Client: How does an antibody grip a surface where tyrosine and methionine lie among lysines and acidic side chains? Covering the greasy parts risks stripping water from the charges. My target is a helix-hairpin-helix DNA-binding motif class 1 domain-containing protein.

Target: MKKLKYSILAAAFCMLPVTLTYANVDTSAITQQVKQAALNINTADVSQLSKLPGIGKKKAQAIIDYREAKGNFTSLEDLKMVKGIGKKLAAKLEGKVSF

Starting antibody Fv: VH: EVQLVQSGAEVKKPGESLKISCKGSGYDSDYYFIGWVRQMPGKGLEWMGYIAHFNGFARYSEKFKVQVTISADKSISTAYLQWSSLKASDTAMYYCARELITKKYWGAMDVWGQGTLVTVSS VL: DIVMTQTPLSLSVTPGQPASISCRSSQSLLNSNGRNRLHWYLQKPGQSPQLLIYEASKRASGVPDRFSGSGSGTDFTLKISRVEAEDVGVYYCMQTYSFPTTFGQGTKVEIK

A model of the two together, with the target as the first chain:
Amino acid sequence: MKKLKYSILAAAFCMLPVTLTYANVDTSAITQQVKQAALNINTADVSQLSKLPGIGKKKAQAIIDYREAKGNFTSLEDLKMVKGIGKKLAAKLEGKVSF
Amino acid sequence: EVQLVQSGAEVKKPGESLKISCKGSGYDSDYYFIGWVRQMPGKGLEWMGYIAHFNGFARYSEKFKVQVTISADKSISTAYLQWSSLKASDTAMYYCARELITKKYWGAMDVWGQGTLVTVSS
Amino acid sequence: DIVMTQTPLSLSVTPGQPASISCRSSQSLLNSNGRNRLHWYLQKPGQSPQLLIYEASKRASGVPDRFSGSGSGTDFTLKISRVEAEDVGVYYCMQTYSFPTTFGQGTKVEIK
């Protein structure tokens, strides 16, 4: 049930009549889910990683180099294995990445 | 020229603490992790975990996560493996090795210490 | 954890003859860049392990060309074209595809 809140009713708003205000979909939950999709740190490319706060191209490549050499990350704490990603930067990524 | 030199053999009793060391030289430790590998008598190699010198963060195999602590003193290029309370089952040879985090040898352990034999007996 | 299975566990070879060691992983070790995250080590009697082959097929610096590695995905082979007395010891495969790093059980190579 929770996941369904994030998904669907994209643009209920084309040529729809006013009477659709009674729709059975929570629009705010859908908007919230679309707005904050977590980036999978183990599959993202340099371009996607570079959009994370505090992560430029060099750190994005370092993330990829680590996971290619040492395998998947399992938590935010594991990101500290990457040169240039310390405690403060890892904390800034909370809620923005997935594993 | 590149070397990892480990502390000497230890004979301990169950319940005692122990900290063994691995000192690196001849390379820039910022580009390598130091990993620890256990070899029980007559058995194969078991990877325990590794540490990044540049921020002191260690990552562990689940089997060893609560059994040992991996630490480092980057000012002297030294990594440590320590137990708060040894068990007879900790009797083993312990190797350190540097692990690449860059392109050449990608993830392999290319230079190994000579090993530290730890014997835990009553 | 990725399980690494070596066969045979023991091998007795006449000097000058070839030897072949198999390593199978419980899942593919081939990453998205086409690199196999599989490495081979030799531990000679009384010595620390030493790197022989990295990324399935690439010889480490100083390793004689009688050692070769092949395979991809889940099945890997280390070959010694002509076994010499100095090649005795235990051979291990090791994966770095997924955390944690894991070794095979080892293959003991002896001279007959």

Consultant: Every structure and binding effect discussed here is computed, not measured. H: and L: mark the heavy and light chains, and unprefixed residues are the target's. Numbering is sequential along each chain.

Client: H:Ala52 in CDR-H2 grazes Met81. Does H:Ala52Leu sacrifice binding strength?

Consultant: Yes, predicted strength falls sharply, and no reliable binding arrangement emerges. Branched, nonpolar leucine may fit poorly here, though no contacts confirm that.

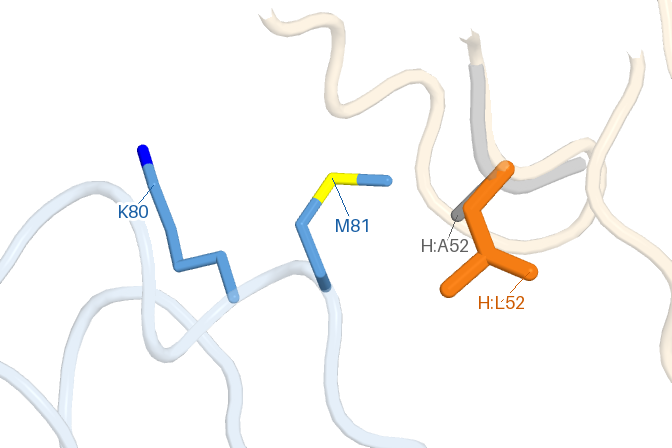
H:Ala52Leu, overlaid on the earlier pose near Lys80 and Met81, with the old side chain gray, the new orange and target residues blue. Throughout, dashed lines are the polar contacts of just the one model drawn; the discussion ignores those that don't recur across predictions.

Client: H:Tyr50 in CDR-H2 hydrogen-bonds to Tyr66 and lies against it, Lys70 and Met81. L:Arg37 in CDR-L1 bonds to Glu68's backbone, and L:Ser98 in CDR-L3 brushes Lys70 and Gly71. Is H:Tyr50Arg/L:Arg37Lys/L:Ser98Thr likely to harm binding?

Consultant: Yes, it is predicted to be harmful. The docking becomes uncertain. Arginine near Lys70 may be repelled, but any of the three could contribute.

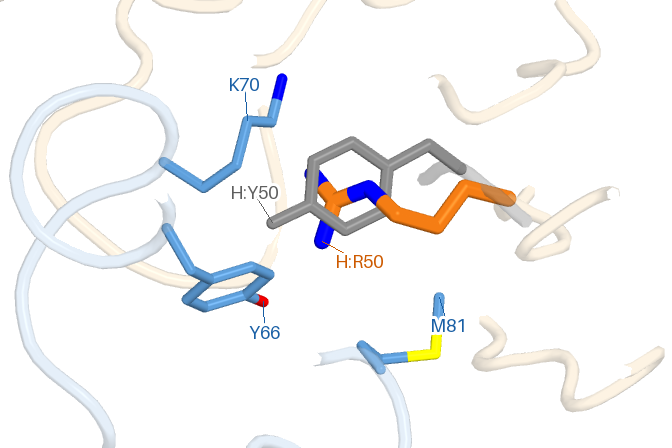
H:Tyr50Arg beside Tyr66, Lys70 and Met81.

Client: H:Arg59 in CDR-H2 salt-bridges Asp78, touches Met81, and hydrogen-bonds to Tyr66 and Asn72's backbone. Does H:Arg59Asn make the antibody stick better?

Consultant: No, modelled binding is far worse, with no dependable pose. Asparagine probably lacks the reach and charge to sustain that network.

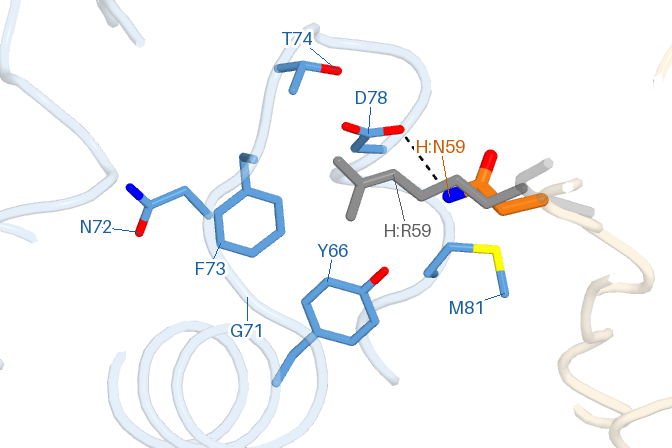
H:Arg59Asn near Tyr66, Asn72 and Asp78.

Client: H:Phe54 in CDR-H2 rests on Met81, Val82 and Lys83. Any binding benefit from H:Phe54Asp?

Consultant: Yes, a predicted benefit, making this the best design so far. The aspartate only skims Lys83, and H:Asp30 loses its salt bridge there. However, H:Tyr31 now meets Lys83 and bonds to Met81's backbone, while H:Ile101 reaches Ala69. Removing the ring may let neighboring loops settle closer.

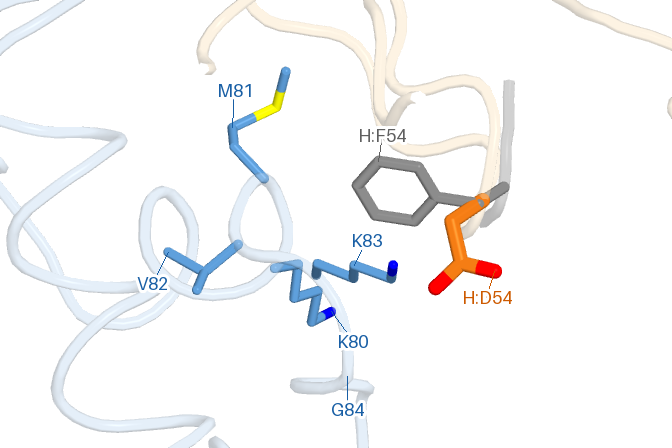
H:Phe54Asp near Met81, Val82 and Lys83.

Client: In that design's CDR-H2, H:Tyr50 still bonds to Tyr66, H:Ile51 grazes Met81, and H:Asn55 bonds to the backbones of Lys80 and Ile85. Is H:Tyr50Ile/H:Ile51Trp/H:Asn55Val an upgrade or a downgrade?

Consultant: A large predicted downgrade. Isoleucine touches Met81, valine touches Met81 and Lys83, and tryptophan finds no lasting partner. Greasy contact apparently fails to repay the lost hydrogen bonds, though the mutations cannot be judged separately.

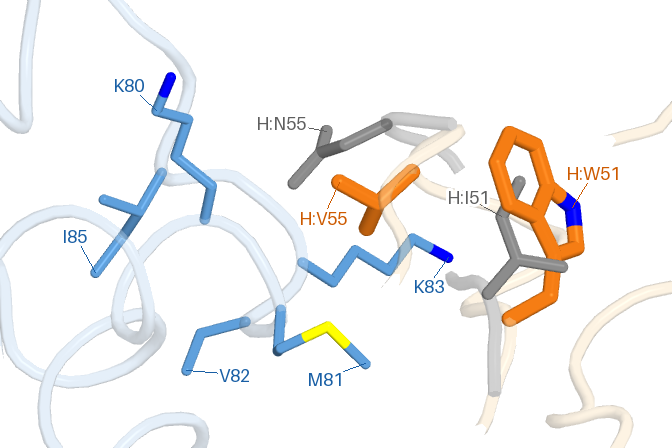
H:Asn55Val/H:Ile51Trp near Lys80, Met81, Lys83 and Ile85.

Client: H:Phe57 in CDR-H2 covers Glu77, Lys80 and Met81, and H:Gly107 in CDR-H3 bonds to Lys70 through its backbone. With Tyr66's partner changed too, what consequence does H:Tyr50Asp/H:Phe57Tyr/H:Gly107Arg have?

Consultant: Computed binding becomes much weaker, without a convincing complex. Losing the ring at H:50 or crowding the glycine's position could be responsible.

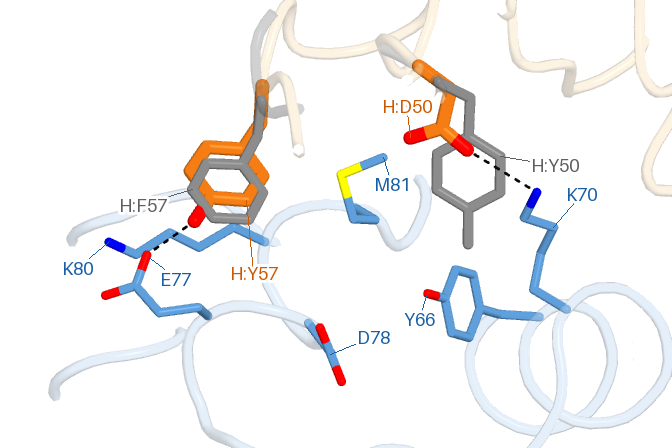
H:Phe57Tyr/H:Tyr50Asp near Tyr66, Lys70, Glu77 and Met81.

Client: In CDR-L3, L:Tyr97 brushes Gly71 and L:Phe99 brushes Lys70, which H:Tyr50 also contacts. Does H:Tyr50His/L:Tyr97Arg/L:Phe99Gln sacrifice strength?

Consultant: No, predicted strength is roughly preserved, but the mutations are not kept. Histidine retains only Met81, and arginine skims Gly71 and Asn72. The glutamine bonds to Tyr66 and lies against Lys70, possibly taking over the tyrosine's duties.

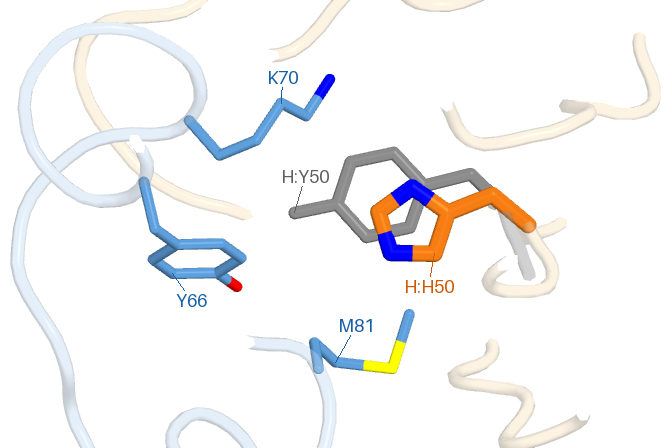
H:Tyr50His beside Tyr66, Lys70 and Met81.

Client: Is H:Phe57Trp, enlarging the ring over Glu77, Lys80 and Met81, likely to be harmful?

Consultant: No, it is predicted to be about neutral, and is not carried forward. Tryptophan keeps Lys80 while H:Arg59 picks up Met81, so contact seems merely redistributed.

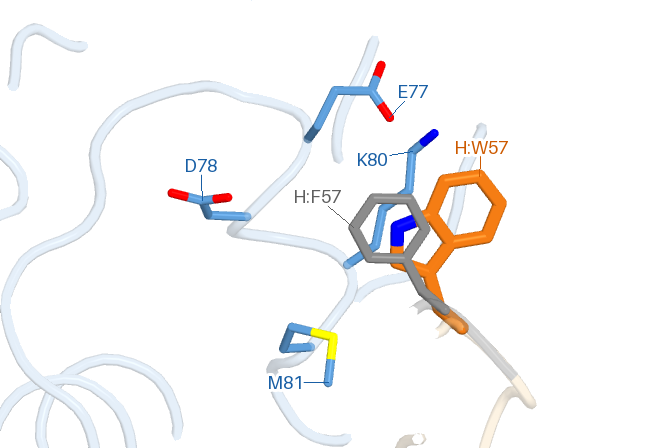
H:Phe57Trp near Glu77, Asp78, Lys80 and Met81.

Client: H:Tyr31 in CDR-H1 bonds to the backbones of Met81 and Lys83. This round also changes two partners of Lys70. Does H:Tyr31Glu/H:Tyr50Gln/H:Gly107Tyr make the antibody stick better?

Consultant: No, expected binding is far worse, and its placement is unresolved. Removing two contacting rings while adding bulk at the glycine may disrupt the fit.

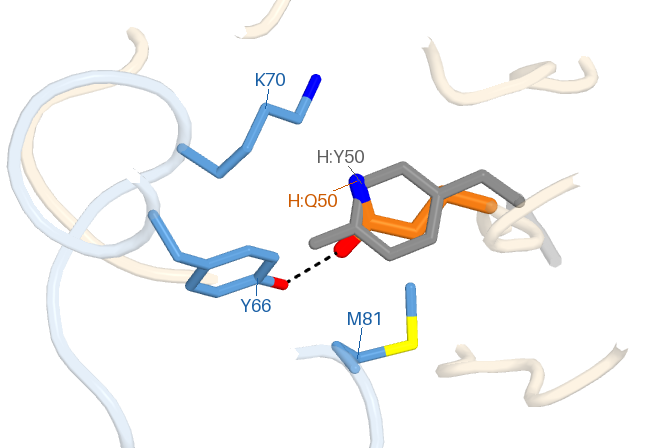
H:Tyr50Gln beside Tyr66, Lys70 and Met81.

Client: H:Ala58 in CDR-H2 grazes Met81, H:Ile101 in CDR-H3 rests on Ala69 and Lys70, and L:Tyr97 skims Gly71. Any benefit from H:Ala58Met/H:Ile101Tyr/L:Tyr97Asn?

Consultant: None. It is a large predicted liability, leaving no trustworthy pose. The two bigger side chains might crowd the interface, but the cause is not isolated.

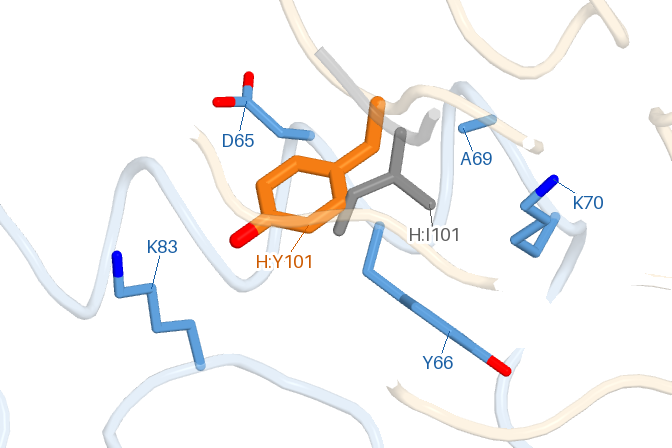
H:Ile101Tyr near Asp65, Tyr66, Ala69 and Lys70.

Client: H:Trp106 in CDR-H3 lies against Asp65 and Glu68. In CDR-L1, L:Ser32 brushes Glu68 and L:Asn33 hydrogen-bonds to it. Is H:Trp106Gln/L:Ser32Asn/L:Asn33Arg an upgrade or a downgrade?

Consultant: A predicted upgrade, and all three join the best design so far. Glutamine bonds to Asp65's backbone and touches Ala69. Arginine salt-bridges Glu68, which the new asparagine only grazes. This acidic patch plausibly prefers polar and positive partners, though the credit belongs to the set.

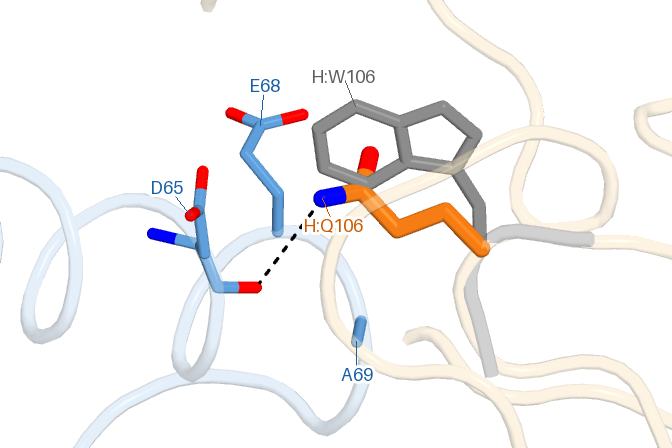
H:Trp106Gln near Asp65, Glu68 and Ala69.

Client: H:Glu99 in CDR-H3 salt-bridges Lys70. What consequence does H:Glu99Ile have?

Consultant: Modelled binding becomes weaker. Isoleucine still touches Lys70 but cannot offset its charge, which probably outweighs new hydrogen bonds to Asn72 elsewhere.

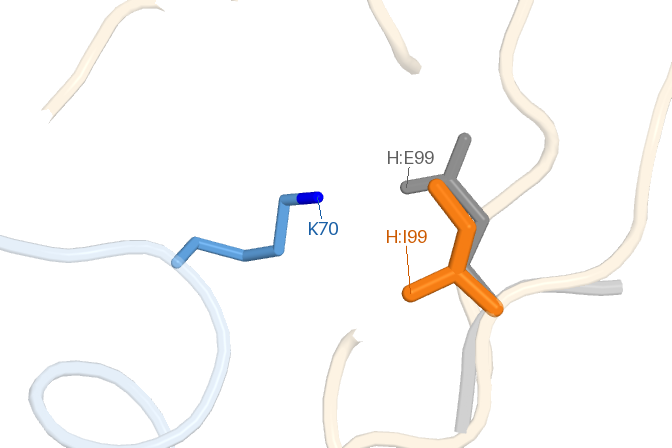
H:Glu99Ile beside Lys70.

Client: Does H:Glu99Lys, at that same salt bridge, sacrifice strength?

Consultant: Yes, predicted strength drops steeply, and no credible arrangement remains. A positive charge facing Lys70 likely turns attraction into repulsion.

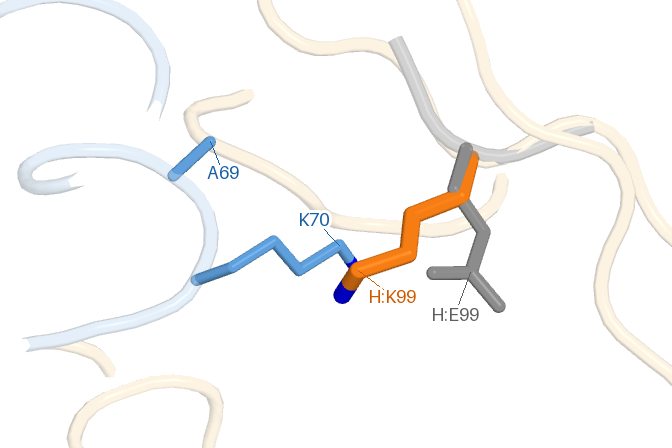
H:Glu99Lys, overlaid on the earlier pose near Ala69 and Lys70.

Client: H:Ile51 and H:Ala52 lightly contact Met81, as L:Ser98 does Lys70. Is H:Ile51Val/H:Ala52Gln/L:Ser98Arg likely to be harmful?

Consultant: No, it is predicted to be beneficial and becomes the best design so far. Glutamine nestles against Met81, while valine and arginine make only glancing contacts. H:Arg59 and L:Phe99 gain hydrogen bonds with Asn72, and H:Ile101 reaches Tyr66. No single mutation earns the credit, but leucine's earlier trouble at H:52 probably involves shape or polarity more than size.

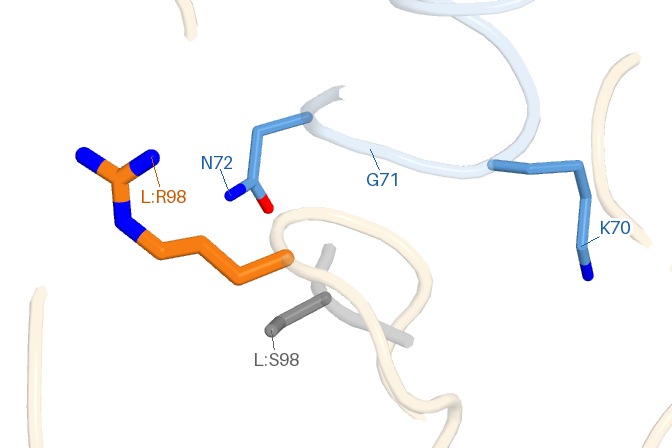
L:Ser98Arg near Lys70, Gly71 and Asn72.

Client: H:Asp30 in CDR-H1 skims Lys83, H:Phe57 still covers Glu77, Lys80 and Met81, and H:Arg59 links Tyr66, Asn72, Thr74 and Asp78. Does H:Asp30Gln/H:Phe57Trp/H:Arg59Gln improve the grip?

Consultant: No, predicted binding is far worse. H:Gln30 stays peripheral, and tryptophan covers Lys80 and Met81. H:Gln59 hydrogen-bonds to Tyr66 and Asp78 but forms no salt bridge. Since H:Phe57Trp alone is neutral in an earlier design, losing arginine is the leading suspect.

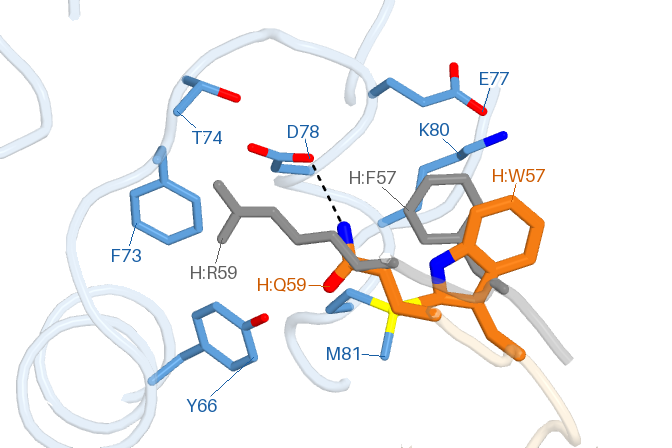
H:Arg59Gln/H:Phe57Trp near Tyr66, Asp78, Lys80 and Met81.

Client: Which design is best overall?

Consultant: The one carrying H:Ile51Val/H:Ala52Gln/H:Phe54Asp/H:Trp106Gln/L:Ser32Asn/L:Asn33Arg/L:Ser98Arg. Its predicted binding is far better than the starting design's, and its interface is modelled with confidence.

Sequence: VH: EVQLVQSGAEVKKPGESLKISCKGSGYDSDYYFIGWVRQMPGKGLEWMGYVQHDNGFARYSEKFKVQVTISADKSISTAYLQWSSLKASDTAMYYCARELITKKYQGAMDVWGQGTLVTVSS VL: DIVMTQTPLSLSVTPGQPASISCRSSQSLLNNRGRNRLHWYLQKPGQSPQLLIYEASKRASGVPDRFSGSGSGTDFTLKISRVEAEDVGVYYCMQTYRFPTTFGQGTKVEIK

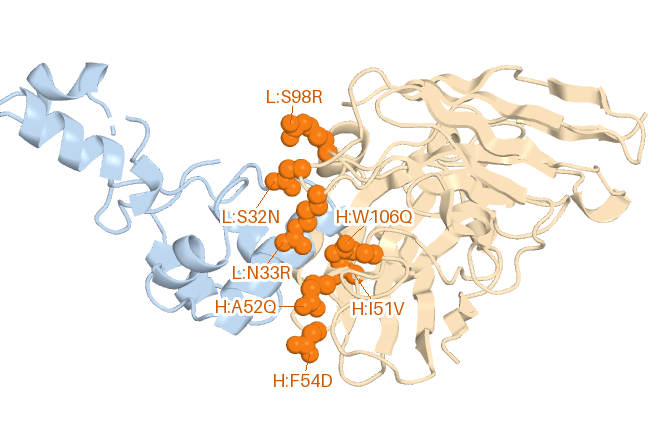
The whole final complex, with the target pale blue, the binder pale orange and side chains that differ from the start as orange spheres.

Client: So what does this target want from a binder?

Consultant: The predictions favor matched charges around an aromatic center: glutamate at H:99 for Lys70, arginine at H:59 for Asp78 and its neighbors, and H:Phe33, H:Tyr50 and H:Phe57 around Met81. H:Tyr31, H:Asn55 and H:Gly107 add hydrogen bonds involving backbone atoms, while H:Ile101 lies along the helix bearing Tyr66.

They also favor aspartate over phenylalanine at H:54 and, within combined changes, glutamines at H:52 and H:106 and arginine at L:33 near Glu68. They argue against removing or reversing the charge at H:99, shortening H:Arg59 to a neutral amide, or placing leucine at H:52. Replacing H:Tyr50 without another partner for Tyr66 and Lys70 also looks risky, although that evidence comes entirely from combined mutations.